Side-chain replacements in an antibody Fv designed against a YdhG-like protein

The target was a YdhG-like domain-containing protein from Sphingobacteriaceae. The site addressed by the binder spanned strands, helical segments and loops, and mixed aromatic side chains with charges of both signs.

The target sequence was: MKTDFIEIFQTIRAVLQPYATLGFSNRINSETTYDLWSDKNVVIDGEKRNELYFAAVMIHKGHVGFYYMPVYAEPEMKRIFDPSLLKLLKGKSCFHIKKLDDALLGHIENALAEGYRLYKEKAWV

The starting Fv had the following heavy and light variable domains: VH: QVQLQESGPGLVKPSETLSLTCTVSGFDGDEDEYHWVRQAPGKGLEWLGVIADLGATPYNTPFTSRLTISVDTSKNQFSLKLSSVTAADTAVYYCARGDPDNTYHWGQGTLVTVSS VL: EIVLTQSPDFQSVTPKEKVTITCRASQSVSRSLHWYQQKPDQSPKLLIKHASELLSGIPSRFSGSGSGTDFTLTINSLEAEDAATYYCQQDYRNPFTFGQGTKLEIK

This is the structural model for those sequences.
Amino acid sequence: MKTDFIEIFQTIRAVLQPYATLGFSNRINSETTYDLWSDKNVVIDGEKRNELYFAAVMIHKGHVGFYYMPVYAEPEMKRIFDPSLLKLLKGKSCFHIKKLDDALLGHIENALAEGYRLYKEKAWV
Amino acid sequence: QVQLQESGPGLVKPSETLSLTCTVSGFDGDEDEYHWVRQAPGKGLEWLGVIADLGATPYNTPFTSRLTISVDTSKNQFSLKLSSVTAADTAVYYCARGDPDNTYHWGQGTLVTVSS
Amino acid sequence: EIVLTQSPDFQSVTPKEKVTITCRASQSVSRSLHWYQQKPDQSPKLLIKHASELLSGIPSRFSGSGSGTDFTLTINSLEAEDAATYYCQQDYRNPFTFGQGTKLEIK
């Protein structure tokens, strides 16, 4: 069980980093923020875009934020989340992580794999 | 208790830019979403857009070419600019905060009239 | 765009009666449907979030139900202060949309 926010951040960043080799670009890589973007030209909800956010991890005062754009872009993706991850979702796309065990990390890894599959299927990455 | 206050000119000439600011007590640009909504006299509510996670700004489709929502965290403010206004843009404009538990808090509203 | 259609548009009601307002979404919004009360010259006031979650400070005579496309706001013993316009709102998918409103008046 990890409860130190720096340790939680570094653990989630390590899970995000391989996706930078799968067509995503990292734009911020700092001690407190790591993000992944697609630079593809896409159309979403009829709107043309030349970039698309995928995921990020960021340290906040009271939690580590795991930002996950697939659930904002396709709300039906909530169905794939284990209840232990889903209950941490605040707003539309940010999971508030205060404690990280191996089970929760596994759920985060699964969410990333499913989100990547969605992005590939829709040609967003 | 979260409080929101709209401010800006109450009268704007056609073809000009409508510009409003919302000042928020307890501003949290990292966790909260900040919205603009309007209501034409005698009509229903119309969502204009939001400034959301990581600065994403989804706008309602009719406004995508005319609307800019921006934030100034140093002043605890977010702003609305709507260009090329017509009389159809006359409305009460509300700012609103959506917190992480999806509770929406609204400002008192400010009437903007578009008239020559 | 998800269109929310409320019924009725207007209702004149007697105190103590049960009032039912419906909201139908053009496509599923799951439980991401909220209810607001708006009195003249006031901002909208959130009553119920996520279809059925009553906000703190809202009288227990208000309740909400539904999921997917069909939602109901119920006032189980109307009081004079409940005369207002009621809106449903979805935040499931952008753009966020509101129903056209239901105006309740006291007989």
């Amino acid at each position: 069980m990890k409860t130190d926010f720096i340790e939680i951040f570094q653990t989630i960043r390590a899970v995000l980093q391989p996706y930078a080799t799968l067509g995503f670009s990292n734009r911020i890589n700092s001690e407190t923020t790591y993000d992944l973007w697609s630079d593809k030209n896409v159309v979403i909800d009829g709107e043309k875009r030349n970039e698309l956010y995928f995921a990020a991890v960021m340290i906040h005062k009271g939690h580590v934020g795991f930002y996950y754009m697939p659930v904002y872009a396709e709300p039906e993706m909530k169905r794939i989340f284990d209840p232990s991850l889903l209950k941490l979702l605040k707003g539309k796309s940010c999971f508030h992580i205060k404690k990280l065990d191996d089970a929760l990390l596994g759920h985060i890894e699964n969410a990333l794999a499913e989100g990547y599959r969605l992005y590939k299927e829709k040609a967003w990455v | 208790q979260v409080q929101l206050q709209e401010s800006g000119p109450g009268l704007v000439k056609p073809s000009e830019t409508l510009s409003l600011t919302c000042t928020v007590s307890g501003f949290d640009g990292d966790e909260d979403e900040y919205h603009w909504v309007r209501q034409a006299p005698g009509k229903g509510l119309e969502w204009l857009g939001v400034i959301a996670d990581l600065g994403a700004t989804p706008y309602n489709t009719p406004f995508t070419s005319r609307l800019t929502i921006s934030v100034d965290t140093s002043k605890n403010q977010f702003s609305l600019k709507l260009s090329s206004v017509t009389a159809a843009d006359t409305a009460v404009y509300y700012c609103a905060r959506g917190d992480p538990d999806n509770t929406y808090h609204w400002g008192q509203g400010t009437l903007v009239t578009v008239s020559s | 765009e998800i269109v929310l259609t409320q019924s009725p548009d207007f209702q004149s009601v007697t105190p103590k009666e049960k009032v039912t307002i419906t909201c139908r979404a053009s496509q599923s919004v799951s439980r991401s449907l909220h209810w607001y009360q708006q009195k003249p010259d006031q901002s909208p006031k959130l009553l119920i979030k996520h279809a059925s979650e009553l906000l703190s400070g809202i009288p227990s005579r208000f309740s909400g139900s539904g999921s997917g496309t069909d939602f109901t706001l119920t006032i189980n013993s109307l009081e004079a202060e409940d005369a207002a316009t009621y809106y449903c709102q979805q935040d499931y998918r952008n753009p966020f949309t509101f129903g056209q409103g239901t105006k309740l008046e006291i007989k």

Residues were numbered sequentially along each chain, without an antibody numbering scheme. All structures and binding changes came from computational assessment of predicted interfaces, and none was measured.

In the starting model, CDR-H1 lay against target H60, H63 and H96, CDR-H2 against target Y53 and Y67, and CDR-H3 against target K90 and G91. CDR-L3 reached target D45, K92 and the stretch from Y72 to E76. Each mutant carried one replacement and was compared with the parent sequence, meaning the best design up to that point.

As far as predicted binding went, heavy P100→T in CDR-H3 was about neutral. Like the proline, threonine rested against target K90 and formed a main-chain hydrogen bond with the backbone of target G91. Neither contact appeared to require the proline ring, and the parent sequence was retained.

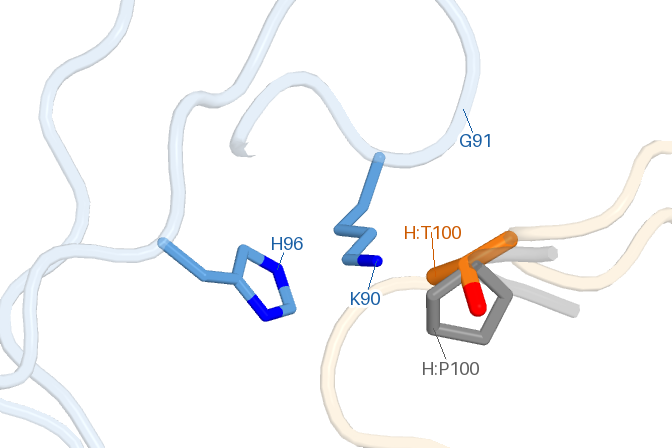
Heavy P100→T is shown near target K90, G91 and H96, with the old side chain in gray, the new one in orange and target residues in blue. Each close-up shows one of several predicted models, with close polar atoms joined by dashes; the text counts only contacts that most of the models share.

Binding was next modelled for heavy L54→E in CDR-H2, and the result was a loss relative to the parent sequence. Leucine had nestled against the rings of target Y53 and Y67, whereas the mutant could not be placed reliably. A charged carboxylate, which is costly to withdraw from water, probably suited this aromatic surface poorly.

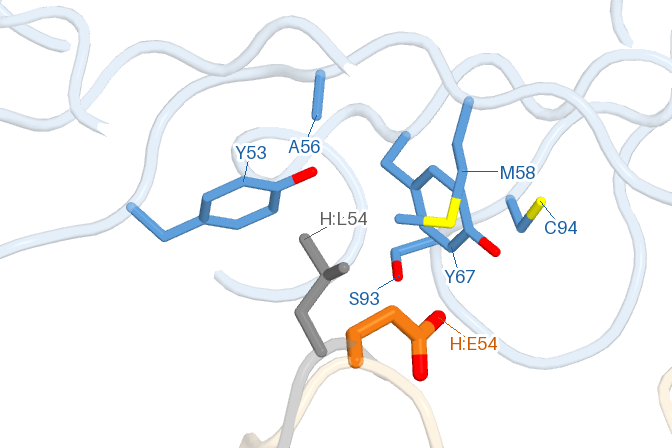
Heavy L54→E is overlaid on the parent pose, near target Y53, M58 and Y67.

The light D91→Q mutant, in CDR-L3, was predicted to be a weaker binder than the parent sequence. Aspartate had lain against target K92, forming a salt bridge and a hydrogen bond through its backbone. Glutamine lacks the charge for that ion pair, which may have mattered, although the mutant's pose was too uncertain to tell.

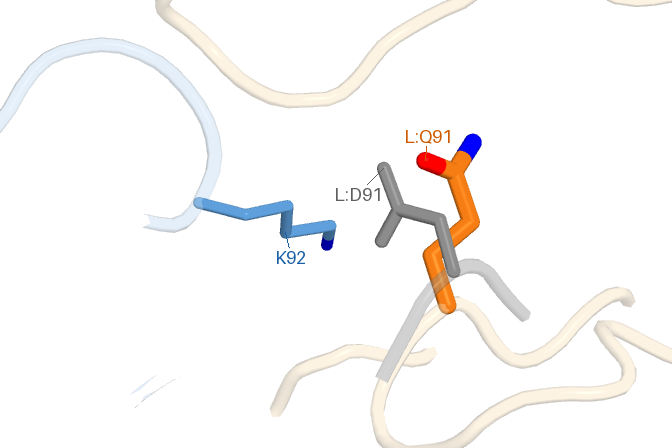
Light D91→Q is shown beside target K92.

Heavy P100→W was expected to weaken binding. No dependable model emerged to show what became of the proline's contacts with target K90 and G91. Since threonine had been tolerated, the bulk of the indole was a likelier cause than the removal of proline.

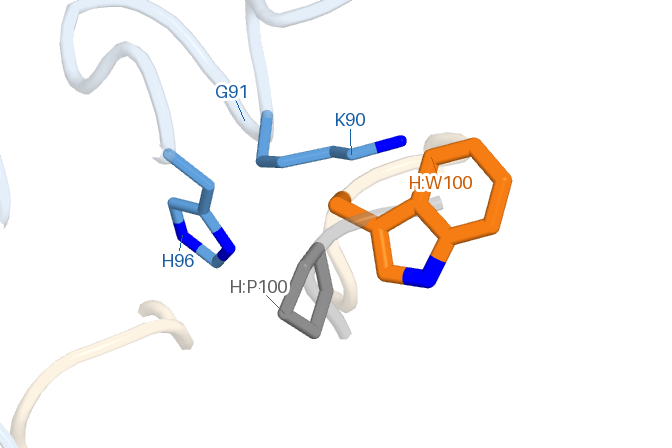
Heavy P100→W is shown with target K90, G91 and H96.

For computed binding to the target, light R93→N in CDR-L3 was detrimental. Arginine had formed salt bridges with target D45 and E74 and a hydrogen bond to the backbone of target A73. The mutant's placement was uncertain, but a short, neutral amide presumably offered neither the reach nor the charge to engage these acidic loop residues.

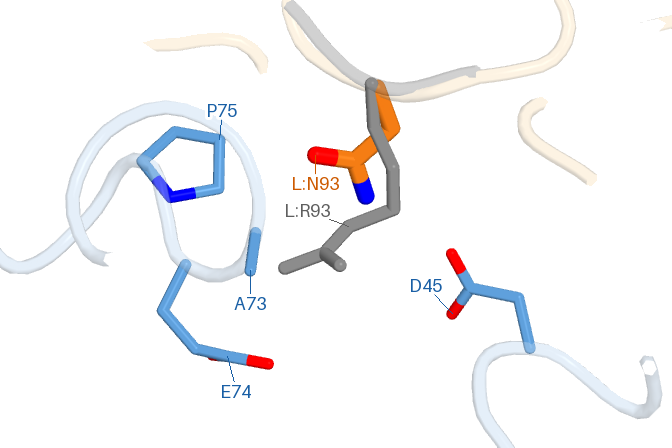
Light R93→N is overlaid on the parent pose, near target D45, A73, E74 and P75.

When heavy A52→S in CDR-H2 was examined, the result was a predicted loss against the parent sequence. Alanine had only grazed target Y72, and the serine mutant gave no trustworthy pose. The contacts therefore left this result unexplained.

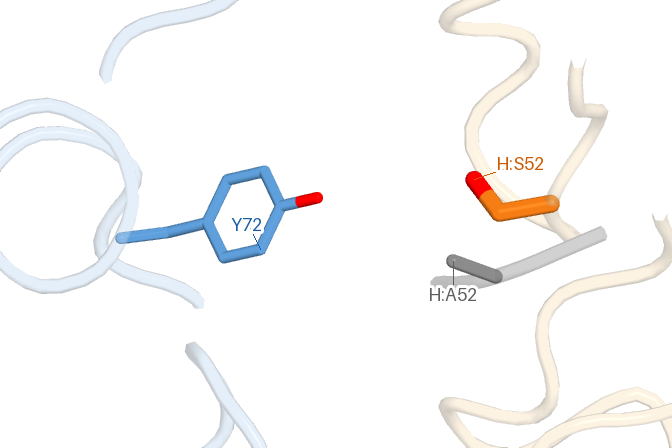
Heavy A52→S is shown beside target Y72.

The heavy P58→F mutant, also in CDR-H2, was modelled as a far stronger binder than the parent sequence. Proline had scarcely reached target Y72, whereas phenylalanine pressed against target R49, M69 and Y72. New hydrogen bonds also ran from the backbones of heavy T57 and Y59 to target R49 and E47, respectively. The ring probably filled an underused space, lined by arginine, methionine and tyrosine side chains that all pair well with aromatics. Removing proline may also have let the neighbouring backbone adjust. This mutant became the parent sequence.

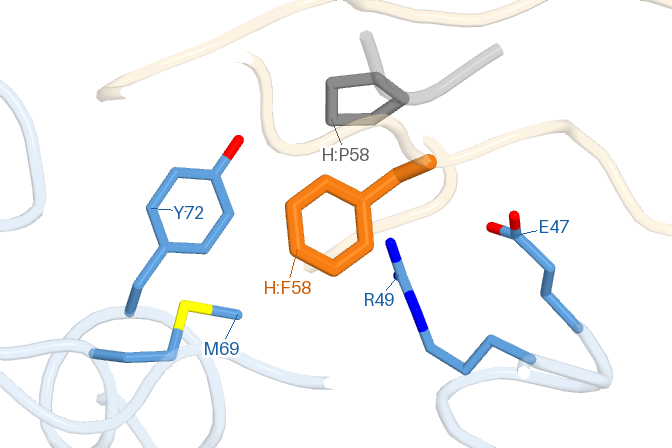
Heavy P58→F is shown among target E47, R49, M69 and Y72.

Light P95→T in CDR-L3 was expected to reduce binding. Proline had brushed target D45, and threonine made no persistent contact. Elsewhere, heavy P100 gained contact with target K90, while heavy D30 lost contact with target M58. Given its marginal contact, light P95 may have served mainly to shape its loop.

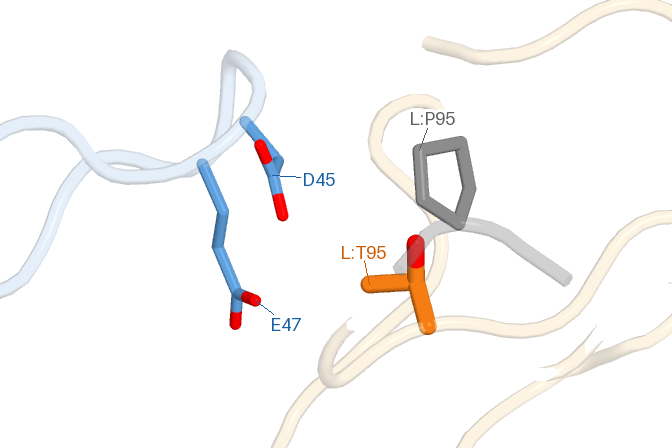
Light P95→T is shown near target D45 and E47.

In terms of predicted binding, heavy D53→L in CDR-H2 was unfavourable. Aspartate had rested on target Y67 and hydrogen-bonded to target S93, but leucine settled against neither. Heavy D30 also lost its contact with target M58 and its backbone hydrogen bond to target Y67. The larger side chain seemed to fit poorly enough to disturb the adjacent CDR-H1.

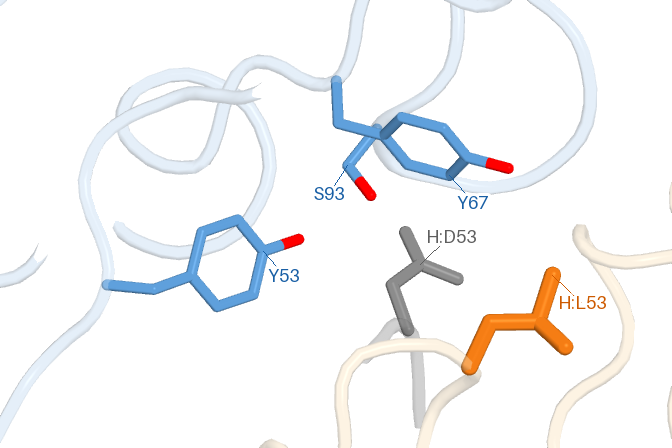
Heavy D53→L is shown with target Y53, Y67 and S93.

Binding was computed for heavy A56→V in CDR-H2, and the result was a gain over the parent sequence. Both residues lay against target Y53, so no new partner was involved. The extra methyl groups of valine plausibly covered the ring more fully. The replacement was carried forward alongside heavy F58.

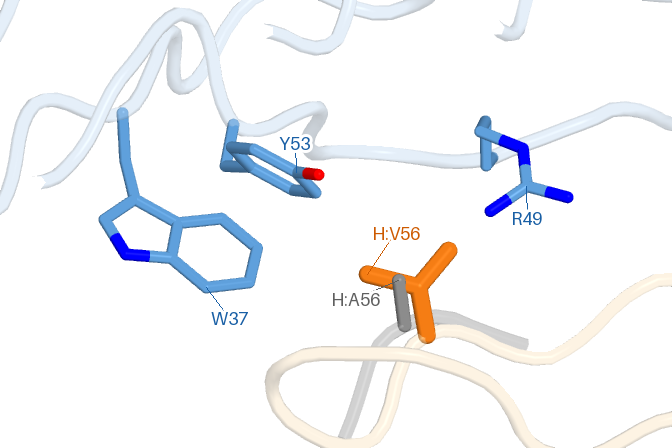
Heavy A56→V is shown near target W37, R49 and Y53.

The light D91→Y mutant was a weaker predicted binder than the parent sequence. The salt bridge and close contact with target K92 gave way to a glancing touch. Light R93 also parted from target P75, although heavy P100 gained contact with target K90. Together with the glutamine mutant, this suggested that a small acid suited the approach to the lysine better than a larger, neutral residue.

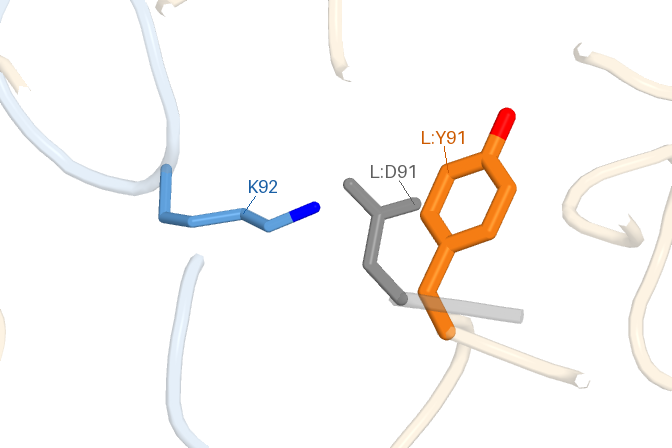
Light D91→Y is shown beside target K92.

Heavy F58→E was expected to weaken binding greatly. Glutamate stayed against target R49 and formed a salt bridge with it, but gave up target M69 and Y72 and approached the like charge of target E47. Heavy T57 lost its backbone hydrogen bond to target R49, and heavy Y59 its packing against target E47, while light N94 gained a hydrogen bond to target Y72. The new polar contacts apparently could not offset the repulsion and the loss of aromatic packing.

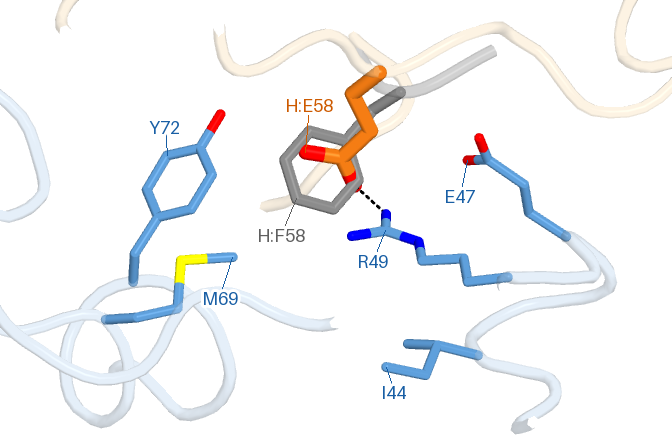
Heavy F58→E is shown among target I44, E47, R49, M69 and Y72.

As far as modelled binding was concerned, light R93→P was severely detrimental. In the parent sequence, arginine had paired with target E74, hydrogen-bonded to the backbone of target A73 and leaned on target P75. Proline held no lasting contact, and hydrogen bonds from light Y92 to target E76 and from heavy E31 to target H96 also disappeared. Like asparagine, it removed the positive charge, and its constrained backbone may additionally have distorted CDR-L3.

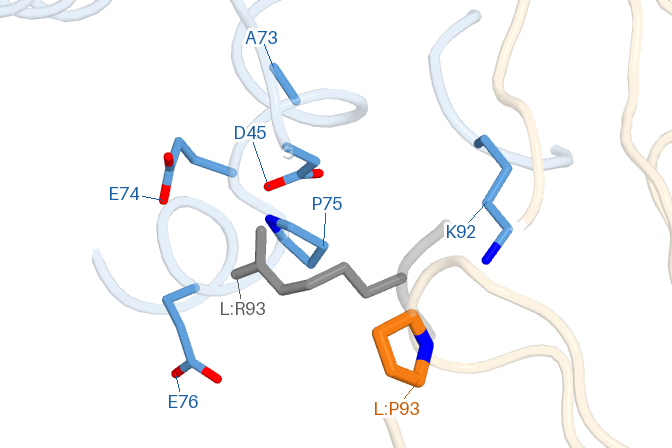
Light R93→P is shown near target D45, A73, E74, P75 and E76.

For heavy D53→P, the computed result was a large gain in binding over the parent sequence, and the replacement was kept. Proline remained against target Y67 but gave up the hydrogen bond to target S93. Heavy Y59 lost its packing against target E47, and light D91 lost both its packing and its salt bridge with target K92. These losses did not account for the gain. Because leucine had been unfavourable here, hydrophobicity alone was an unlikely explanation, and the compact ring may instead have held CDR-H2 in a shape suited to the site.

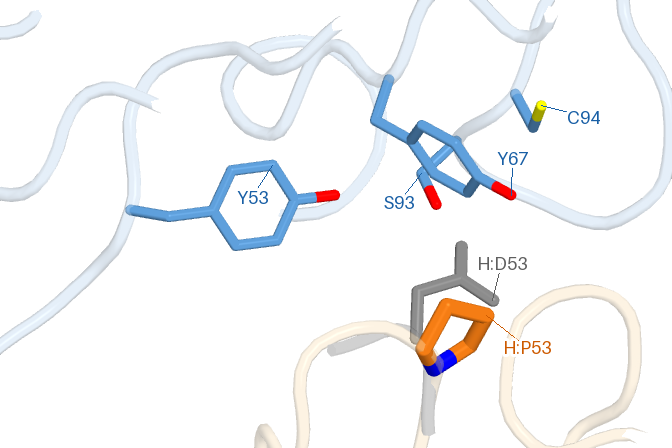
Heavy D53→P is shown with target Y53, Y67, S93 and C94.

The best design overall thus combined heavy D53→P, A56→V and P58→F, all in CDR-H2. It was predicted to bind far better than the starting Fv, and its interface was modelled with confidence.

Its sequence was: VH: QVQLQESGPGLVKPSETLSLTCTVSGFDGDEDEYHWVRQAPGKGLEWLGVIAPLGVTFYNTPFTSRLTISVDTSKNQFSLKLSSVTAADTAVYYCARGDPDNTYHWGQGTLVTVSS VL: EIVLTQSPDFQSVTPKEKVTITCRASQSVSRSLHWYQQKPDQSPKLLIKHASELLSGIPSRFSGSGSGTDFTLTINSLEAEDAATYYCQQDYRNPFTFGQGTKLEIK

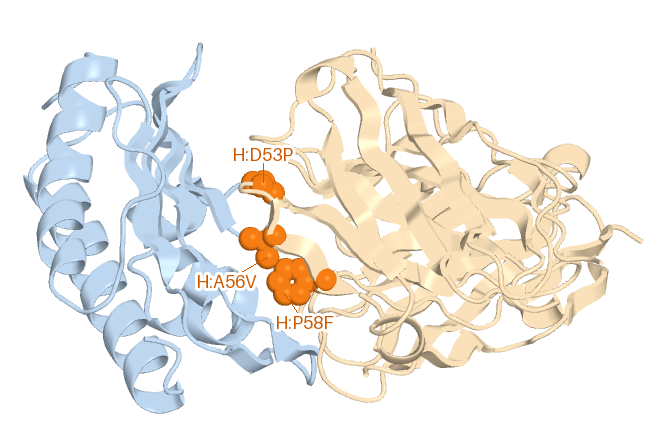
The whole final complex is shown with the target in pale blue, the binder in pale orange and the side chains that differ from the start as orange spheres.

Taken together, the predictions favoured a largely nonpolar CDR-H2 fitted to the target's tyrosines. This meant an aromatic ring at heavy 58 against target I44, R49, M69 and Y72, valine at heavy 56 on target Y53, and leucine at heavy 54 on target Y53 and Y67. Proline was preferred at heavy 53 beside target Y67, and alanine at heavy 52 beside target Y72. In the light chain, they favoured a long, positive side chain at 93 facing target D45 and E74, proline at 95, and aspartate at 91, although the last kept only its backbone hydrogen bond to target K92 in the final model. Heavy 100 accepted proline or threonine, with its backbone bonded to target G91. Heavy D30, E31, E33 and D101 and light Y92 and N94 supplied further polar contacts but were not varied. The predictions argued against acids at heavy 54 and 58, serine at heavy 52, leucine at heavy 53, a bulky ring at heavy 100, and the neutral replacements tried at light 91 and 93.